# Swaps in a minibinder against a TonB C-terminal domain-containing protein

The target was a TonB C-terminal domain-containing protein from unclassified Cyanobacteriota.

Target sequence: MANTSDILHPDDPKYNDRLATLLEGNRELSAEELKQLGIRLDRDLKLRVGLLVETNGTATVLPNTTKVESGNITADVAERLAKKIIQQWKFQPTLQEGKPIPRAYYLPITISPLKK

Starting binder: NEFDEDQEINLIFFFDPKTNRYRLYAVITYDLRDDTIRIEFLYELDEDMLEEIRDEIYEILRDYRRRR

A model of the two together, with the target as the first chain:
């Protein structure tokens, strides 16, 4: 998740005004975990999660902000899935004028059962 | 909480039949301040996965034009 090719040079104007960046966390979902949530995928599931990134880089799913853009699940189930996905994630926090600030983001997630 | 509108972070999971798991294959970050796109690939991709990621990038760019 960390990407060395993305290290900013101090002269870059974005060095002190950075958007949040995903650094690490669990990158896998078992089919069993989806089944436990009552999710069966025969096509792409697309959701949008409201996420608060704190100054220490932890993230929290904001209640009632998750929307199902495509797929046959409820918003409540999608929010539970979102919490499971992000529970161990760490971000580089948003920087404004070189200082970390808390910031909310919308986070589109696609989960594809792509077969071929 | 006031939502940041300067960035879109897109996460793409694909199913891996060898491990019976969905894996986070790509993280796509669109910086709307200067229209740059960064793509981080976390696993090796096949052609079908690359095609879907490209389609997601086009959809992101199209949605951005609508906001302007």

All structures and changes in binding were computed, and none was checked by measurement.

## Arginine 33 to leucine

With this swap in place, predicted binding fell. The binder's loop residue Arg33 had hydrogen-bonded to the backbone of target Asp17 and rested against Leu19, despite the like charge of Lys14 nearby. Leucine made no steady contact, suggesting that arginine's reach and polar tip mattered.

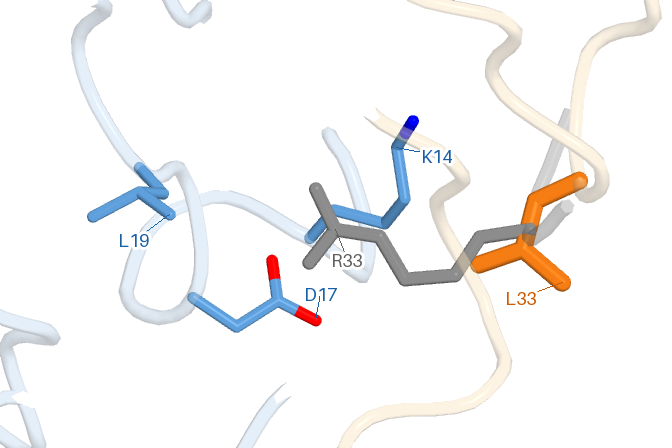
Arginine 33 to leucine near target Lys14, Asp17 and Leu19, with the old side chain gray, the new one orange and target residues blue. Throughout, dashed lines are the polar contacts of just the one model drawn; the text counts only contacts that most of the models share.

## Aspartate 4 to leucine, valine 27 to tryptophan

In the model, this pair left the binder far worse at binding, with no reliable placement. Binder Asp4 had formed a salt bridge with target Arg103, which leucine cannot do, while Val27 only grazed target Leu22. Lost charge or added bulk could have been responsible.

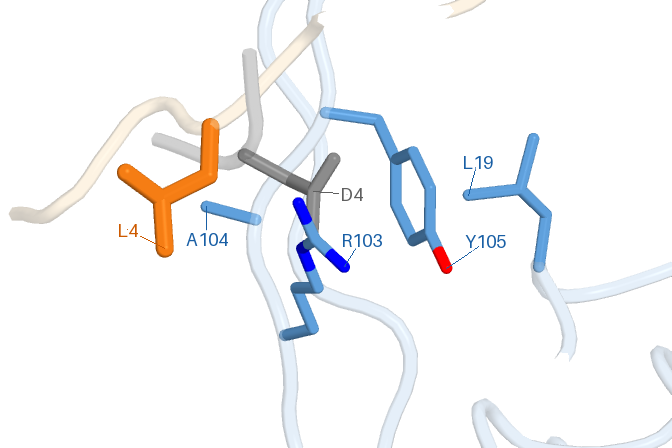
Aspartate 4 to leucine near target Arg103, Ala104 and Tyr105.

## Leucine 24 to lysine, glutamate 52 to alanine

This variant was predicted to perform far worse than the current lead, and its docking was uncertain. Binder Leu24 had lain against target Arg27, so lysine may have been repelled. Alanine removed a negative charge near target Asp44, but its separate effect was unknown.

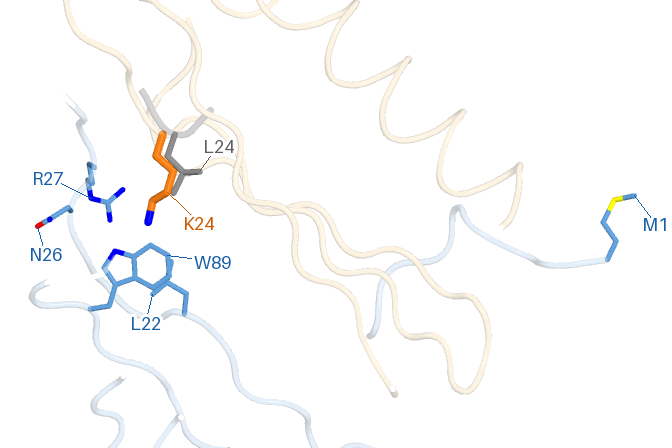
Leucine 24 to lysine near target Arg27 and Trp89.

## Leucine 24 to tryptophan

The modelled complex formed much less readily. Tryptophan kept the backbone pairing with target Arg27 and reached Ile85 and Trp89, but the binder shifted and its Gln7 lost hold of target Leu19, Ala20 and Tyr105. The ring was probably too large for the original fit.

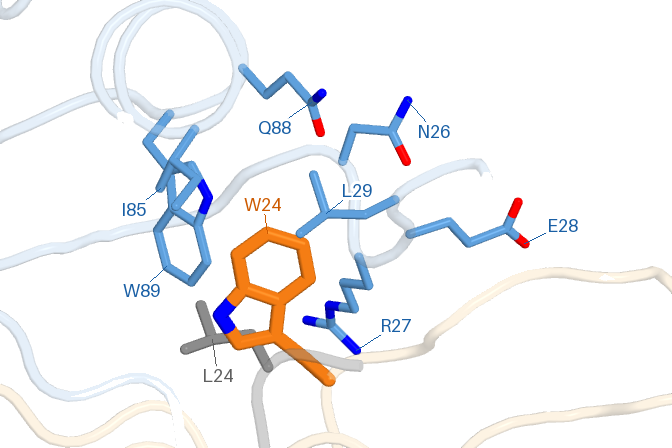
Leucine 24 to tryptophan near target Arg27, Ile85 and Trp89.

## Phenylalanine 3 to glycine

Computed binding was far weaker, and no trustworthy pose emerged. Binder Phe3 had covered target Gly50, Leu62 and Ala104 through Tyr106. Glycine offers no side chain and makes loops more flexible, so it probably removed a hydrophobic anchor.

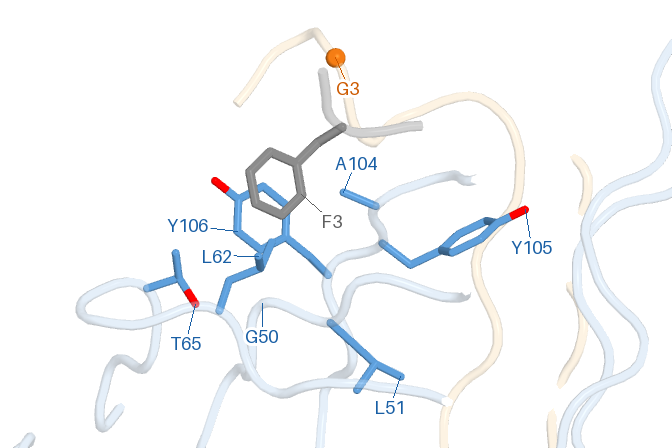
Phenylalanine 3 to glycine, laid onto the earlier design's pose, near target Leu62, Tyr105 and Tyr106.

## Asparagine 1 to glutamate

Following this swap, predicted binding was about unchanged, and the current lead stayed. Binder Asn1 had touched target Leu62, whereas glutamate found no lasting partner. That terminal contact apparently contributed little.

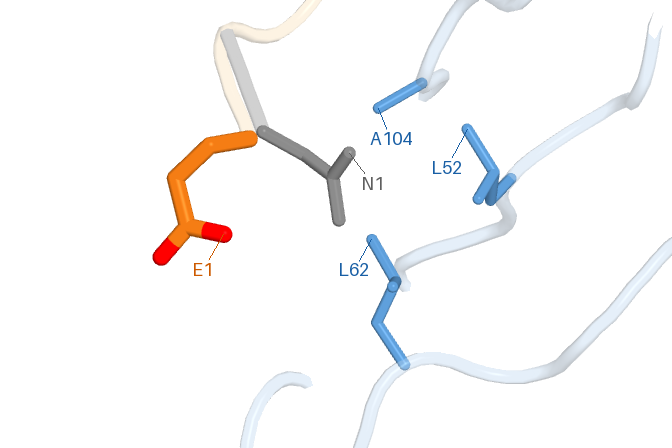
Asparagine 1 to glutamate near target Leu62.

## Phenylalanine 14 to leucine

With leucine here, predicted binding rose, and this variant became the current lead. In the binder's first strand, Phe14 had touched target Ser112 and Leu114, while leucine kept only Leu114. The contacts did not explain the gain.

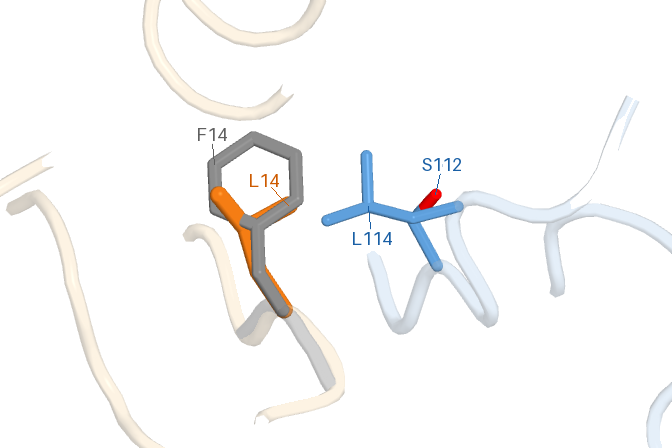
Phenylalanine 14 to leucine near target Ser112 and Leu114.

## Glutamine 7 to leucine

In the model, this swap made the binder much worse at binding. Leucine still lay against target Leu19 and Tyr105, but could not replace glutamine's hydrogen bond to the Ala20 backbone. That backbone group may have been left without a polar partner.

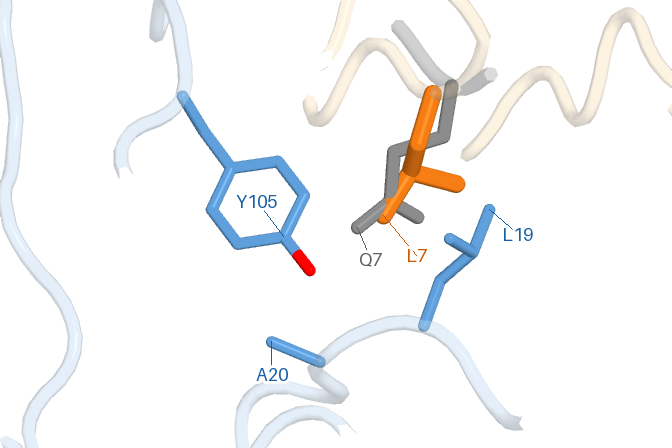
Glutamine 7 to leucine near target Leu19, Ala20 and Tyr105.

## Asparagine 10 to lysine, tyrosine 22 to glutamine

This variant was predicted to fall far short of the current lead and could not be placed confidently. Binder Asn10 had touched only target Pro108, while Tyr22 nestled among Leu34, Leu41, Ile111 and Pro113. Polar glutamine seemed a poor match for that greasy pocket, although lysine could have shared the blame.

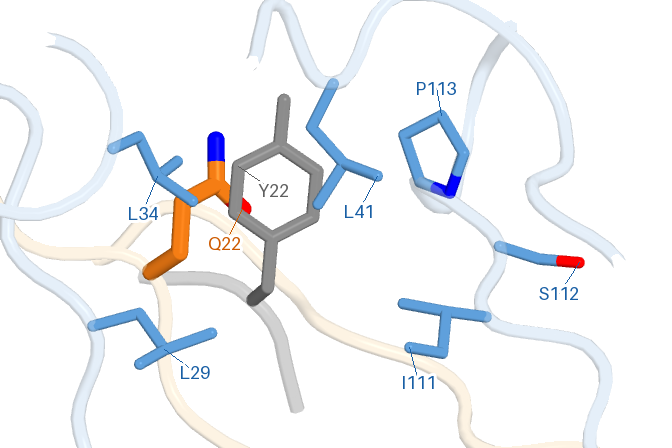
Tyrosine 22 to glutamine near target Leu34, Leu41, Ile111 and Pro113.

## Tyrosine 22 to tryptophan

The binder was predicted to associate far less readily. Tryptophan kept the backbone pairing with target Leu29, added contacts with Ser30 and Ala31, and hydrogen-bonded to the Ser112 backbone, but lost Pro113. The pocket seemed to need a particular shape as well as an aromatic ring.

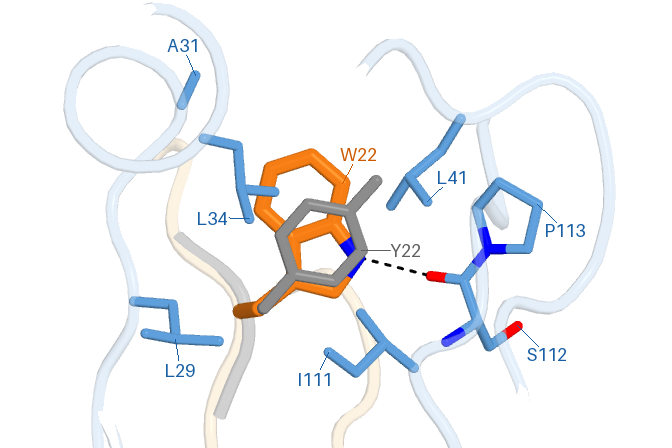
Tyrosine 22 to tryptophan near target Leu29, Ala31, Ser112 and Pro113.

## Leucine 11 to valine, leucine 24 to alanine

Computed binding was weaker for this pair. Both binder positions kept their backbone hydrogen bonds, and alanine still touched target Arg27. Shorter valine retained target Trp89 but lost Leu107 and Ile109. Thinner hydrophobic packing was a plausible cause, though neither swap was tested alone.

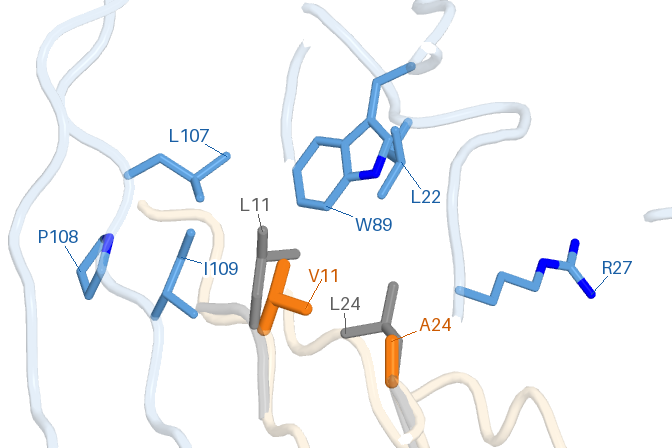
Leucine 11 to valine and leucine 24 to alanine near target Arg27, Trp89, Leu107 and Ile109.

## Isoleucine 9 to tyrosine, leucine 24 to alanine

Following these swaps, predicted binding was badly impaired. Binder Ile9 had rested on target Leu107. Tyrosine also reached Phe91 and hydrogen-bonded to the backbone from Ala20 to Leu22, while binder Ala24 still touched target Arg27. These contacts gave no clear reason for the drop.

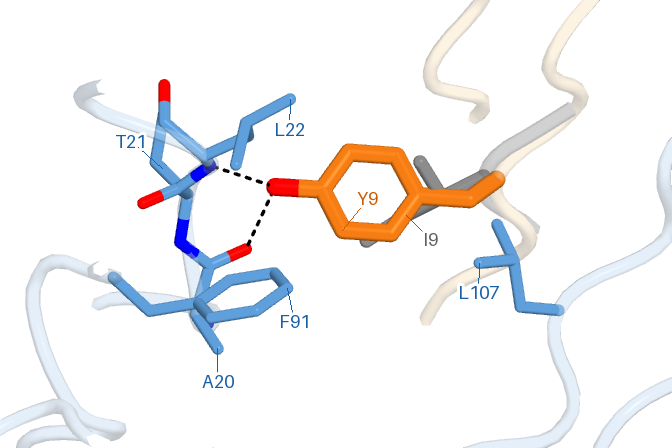
Isoleucine 9 to tyrosine near target Ala20, Thr21, Leu22, Phe91 and Leu107.

## Phenylalanine 3 to isoleucine, glutamate 52 to arginine

With both in place, predicted binding rose, and they joined Leu14 in the current lead. Isoleucine gave up target Gly50 and Leu62 but stayed against Ala104 through Tyr106, and nearby binder Asp6 gained a salt bridge with target Arg103. In the binder's helix, arginine removed the like-charge pairing with target Asp44 and hydrogen-bonded to the backbone of Ser112 and Pro113. Either swap, or both, could have helped.

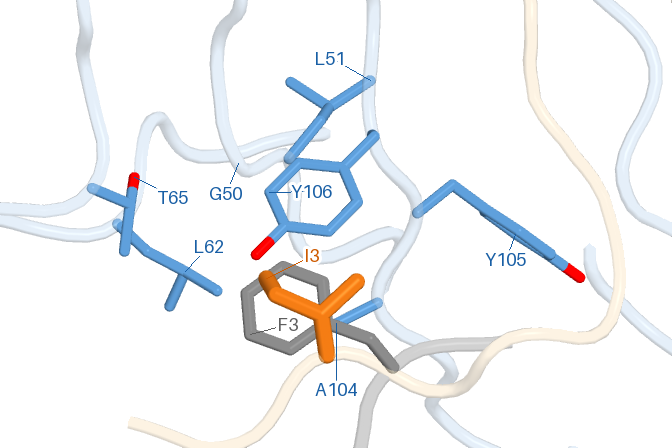
Phenylalanine 3 to isoleucine near target Leu62, Ala104, Tyr105 and Tyr106.

## Phenylalanine 15 to lysine

In the model, lysine left the binder worse at binding. It kept the backbone bond to target Ser112 and still touched Pro113 and Leu114, but a charged side chain probably suited those nonpolar neighbors less well. Binder Glu59 also lost its salt bridge with target Lys46.

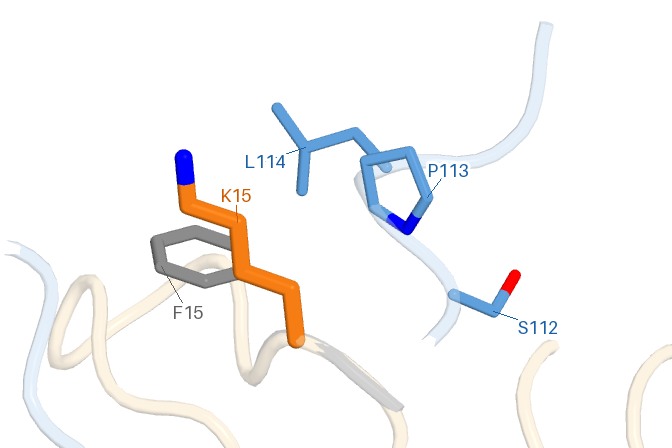
Phenylalanine 15 to lysine near target Ser112, Pro113 and Leu114.

## Glutamine 7 to leucine, asparagine 10 to tyrosine

This variant's predicted performance was far below the current lead's. Tyrosine touched target Pro108, as asparagine had. Leucine gained backbone pairing with target Tyr106 but again lost the Ala20 bond, and binder Asp4 lost its hydrogen bonds to target Ala104. The earlier single swap made leucine the likelier culprit.

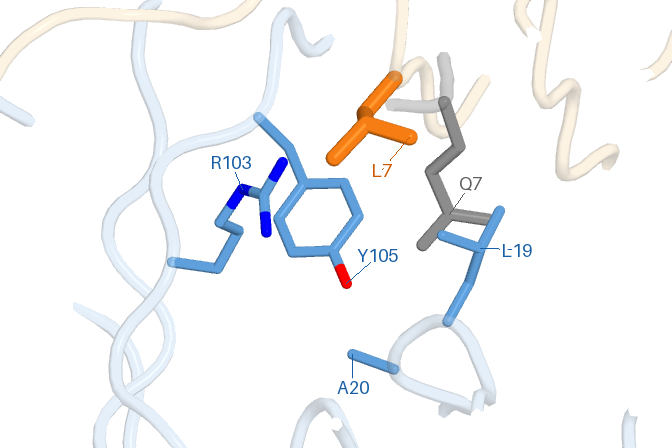
Glutamine 7 to leucine near target Leu19, Ala20, Arg103 and Tyr105.

## Isoleucine 9 to tyrosine, aspartate 34 to tyrosine

The modelled complex formed far less readily. Binder Tyr9 kept target Leu107 and again reached the Ala20 backbone, while Tyr34 traded a salt bridge with target Lys14 for a hydrogen bond to Asp17. Crowding at position 9 would fit both variants carrying Tyr9, but the lost charge pair could also have mattered.

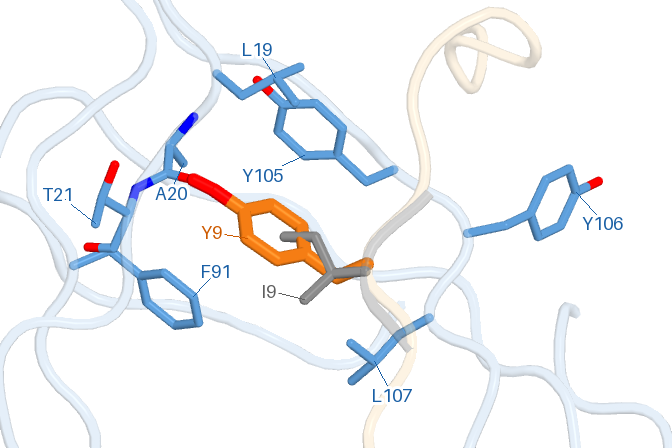
Isoleucine 9 to tyrosine near target Ala20, Tyr106 and Leu107.

## The final design and what the target wants

The best design carried phenylalanine 3 to isoleucine, phenylalanine 14 to leucine and glutamate 52 to arginine. It was predicted to bind better than the start, with a confidently modelled interface.

Final binder: NEIDEDQEINLIFLFDPKTNRYRLYAVITYDLRDDTIRIEFLYELDEDMLERIRDEIYEILRDYRRRR

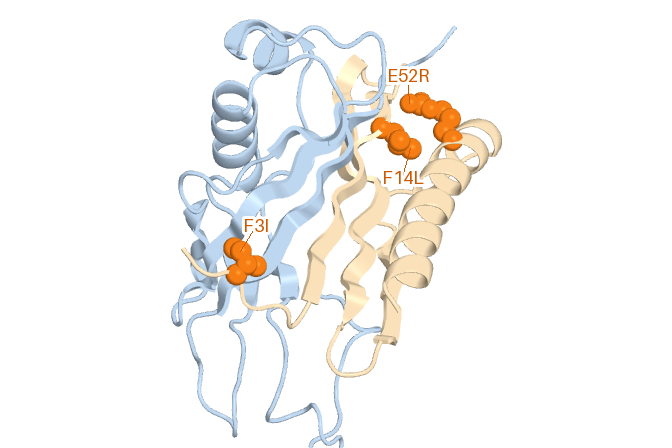
The final complex, with the target pale blue, the binder pale orange and the changed side chains as orange spheres.

The predictions favored a binder that paired its first strand with target Tyr106 through Ser112, and its second with Arg27 and Leu29. Along those strands, they favored hydrophobic side chains of fitting size: Ile9 and Leu11 against target Leu107, Phe15 against Pro113, Tyr22 in the pocket by Leu34 and Leu41, and Leu24 against Arg27. Binder Phe13 also lay in this core but was never varied. Leucine was preferred at binder position 14, and a hydrophobic side chain at position 3.

Around the core, the predictions favored polar groups that reached the target's backbone, namely binder Gln7 and Arg33. Arg52 and the salt bridges from Asp4 and Asp34 also looked useful, though they were tested only in paired swaps.

The changes to avoid were tryptophan at binder position 22 or 24, glycine at 3, leucine at 7 or 33, lysine at 15 and probably tyrosine at 9. Larger rings repeatedly added contacts while predicted binding fell.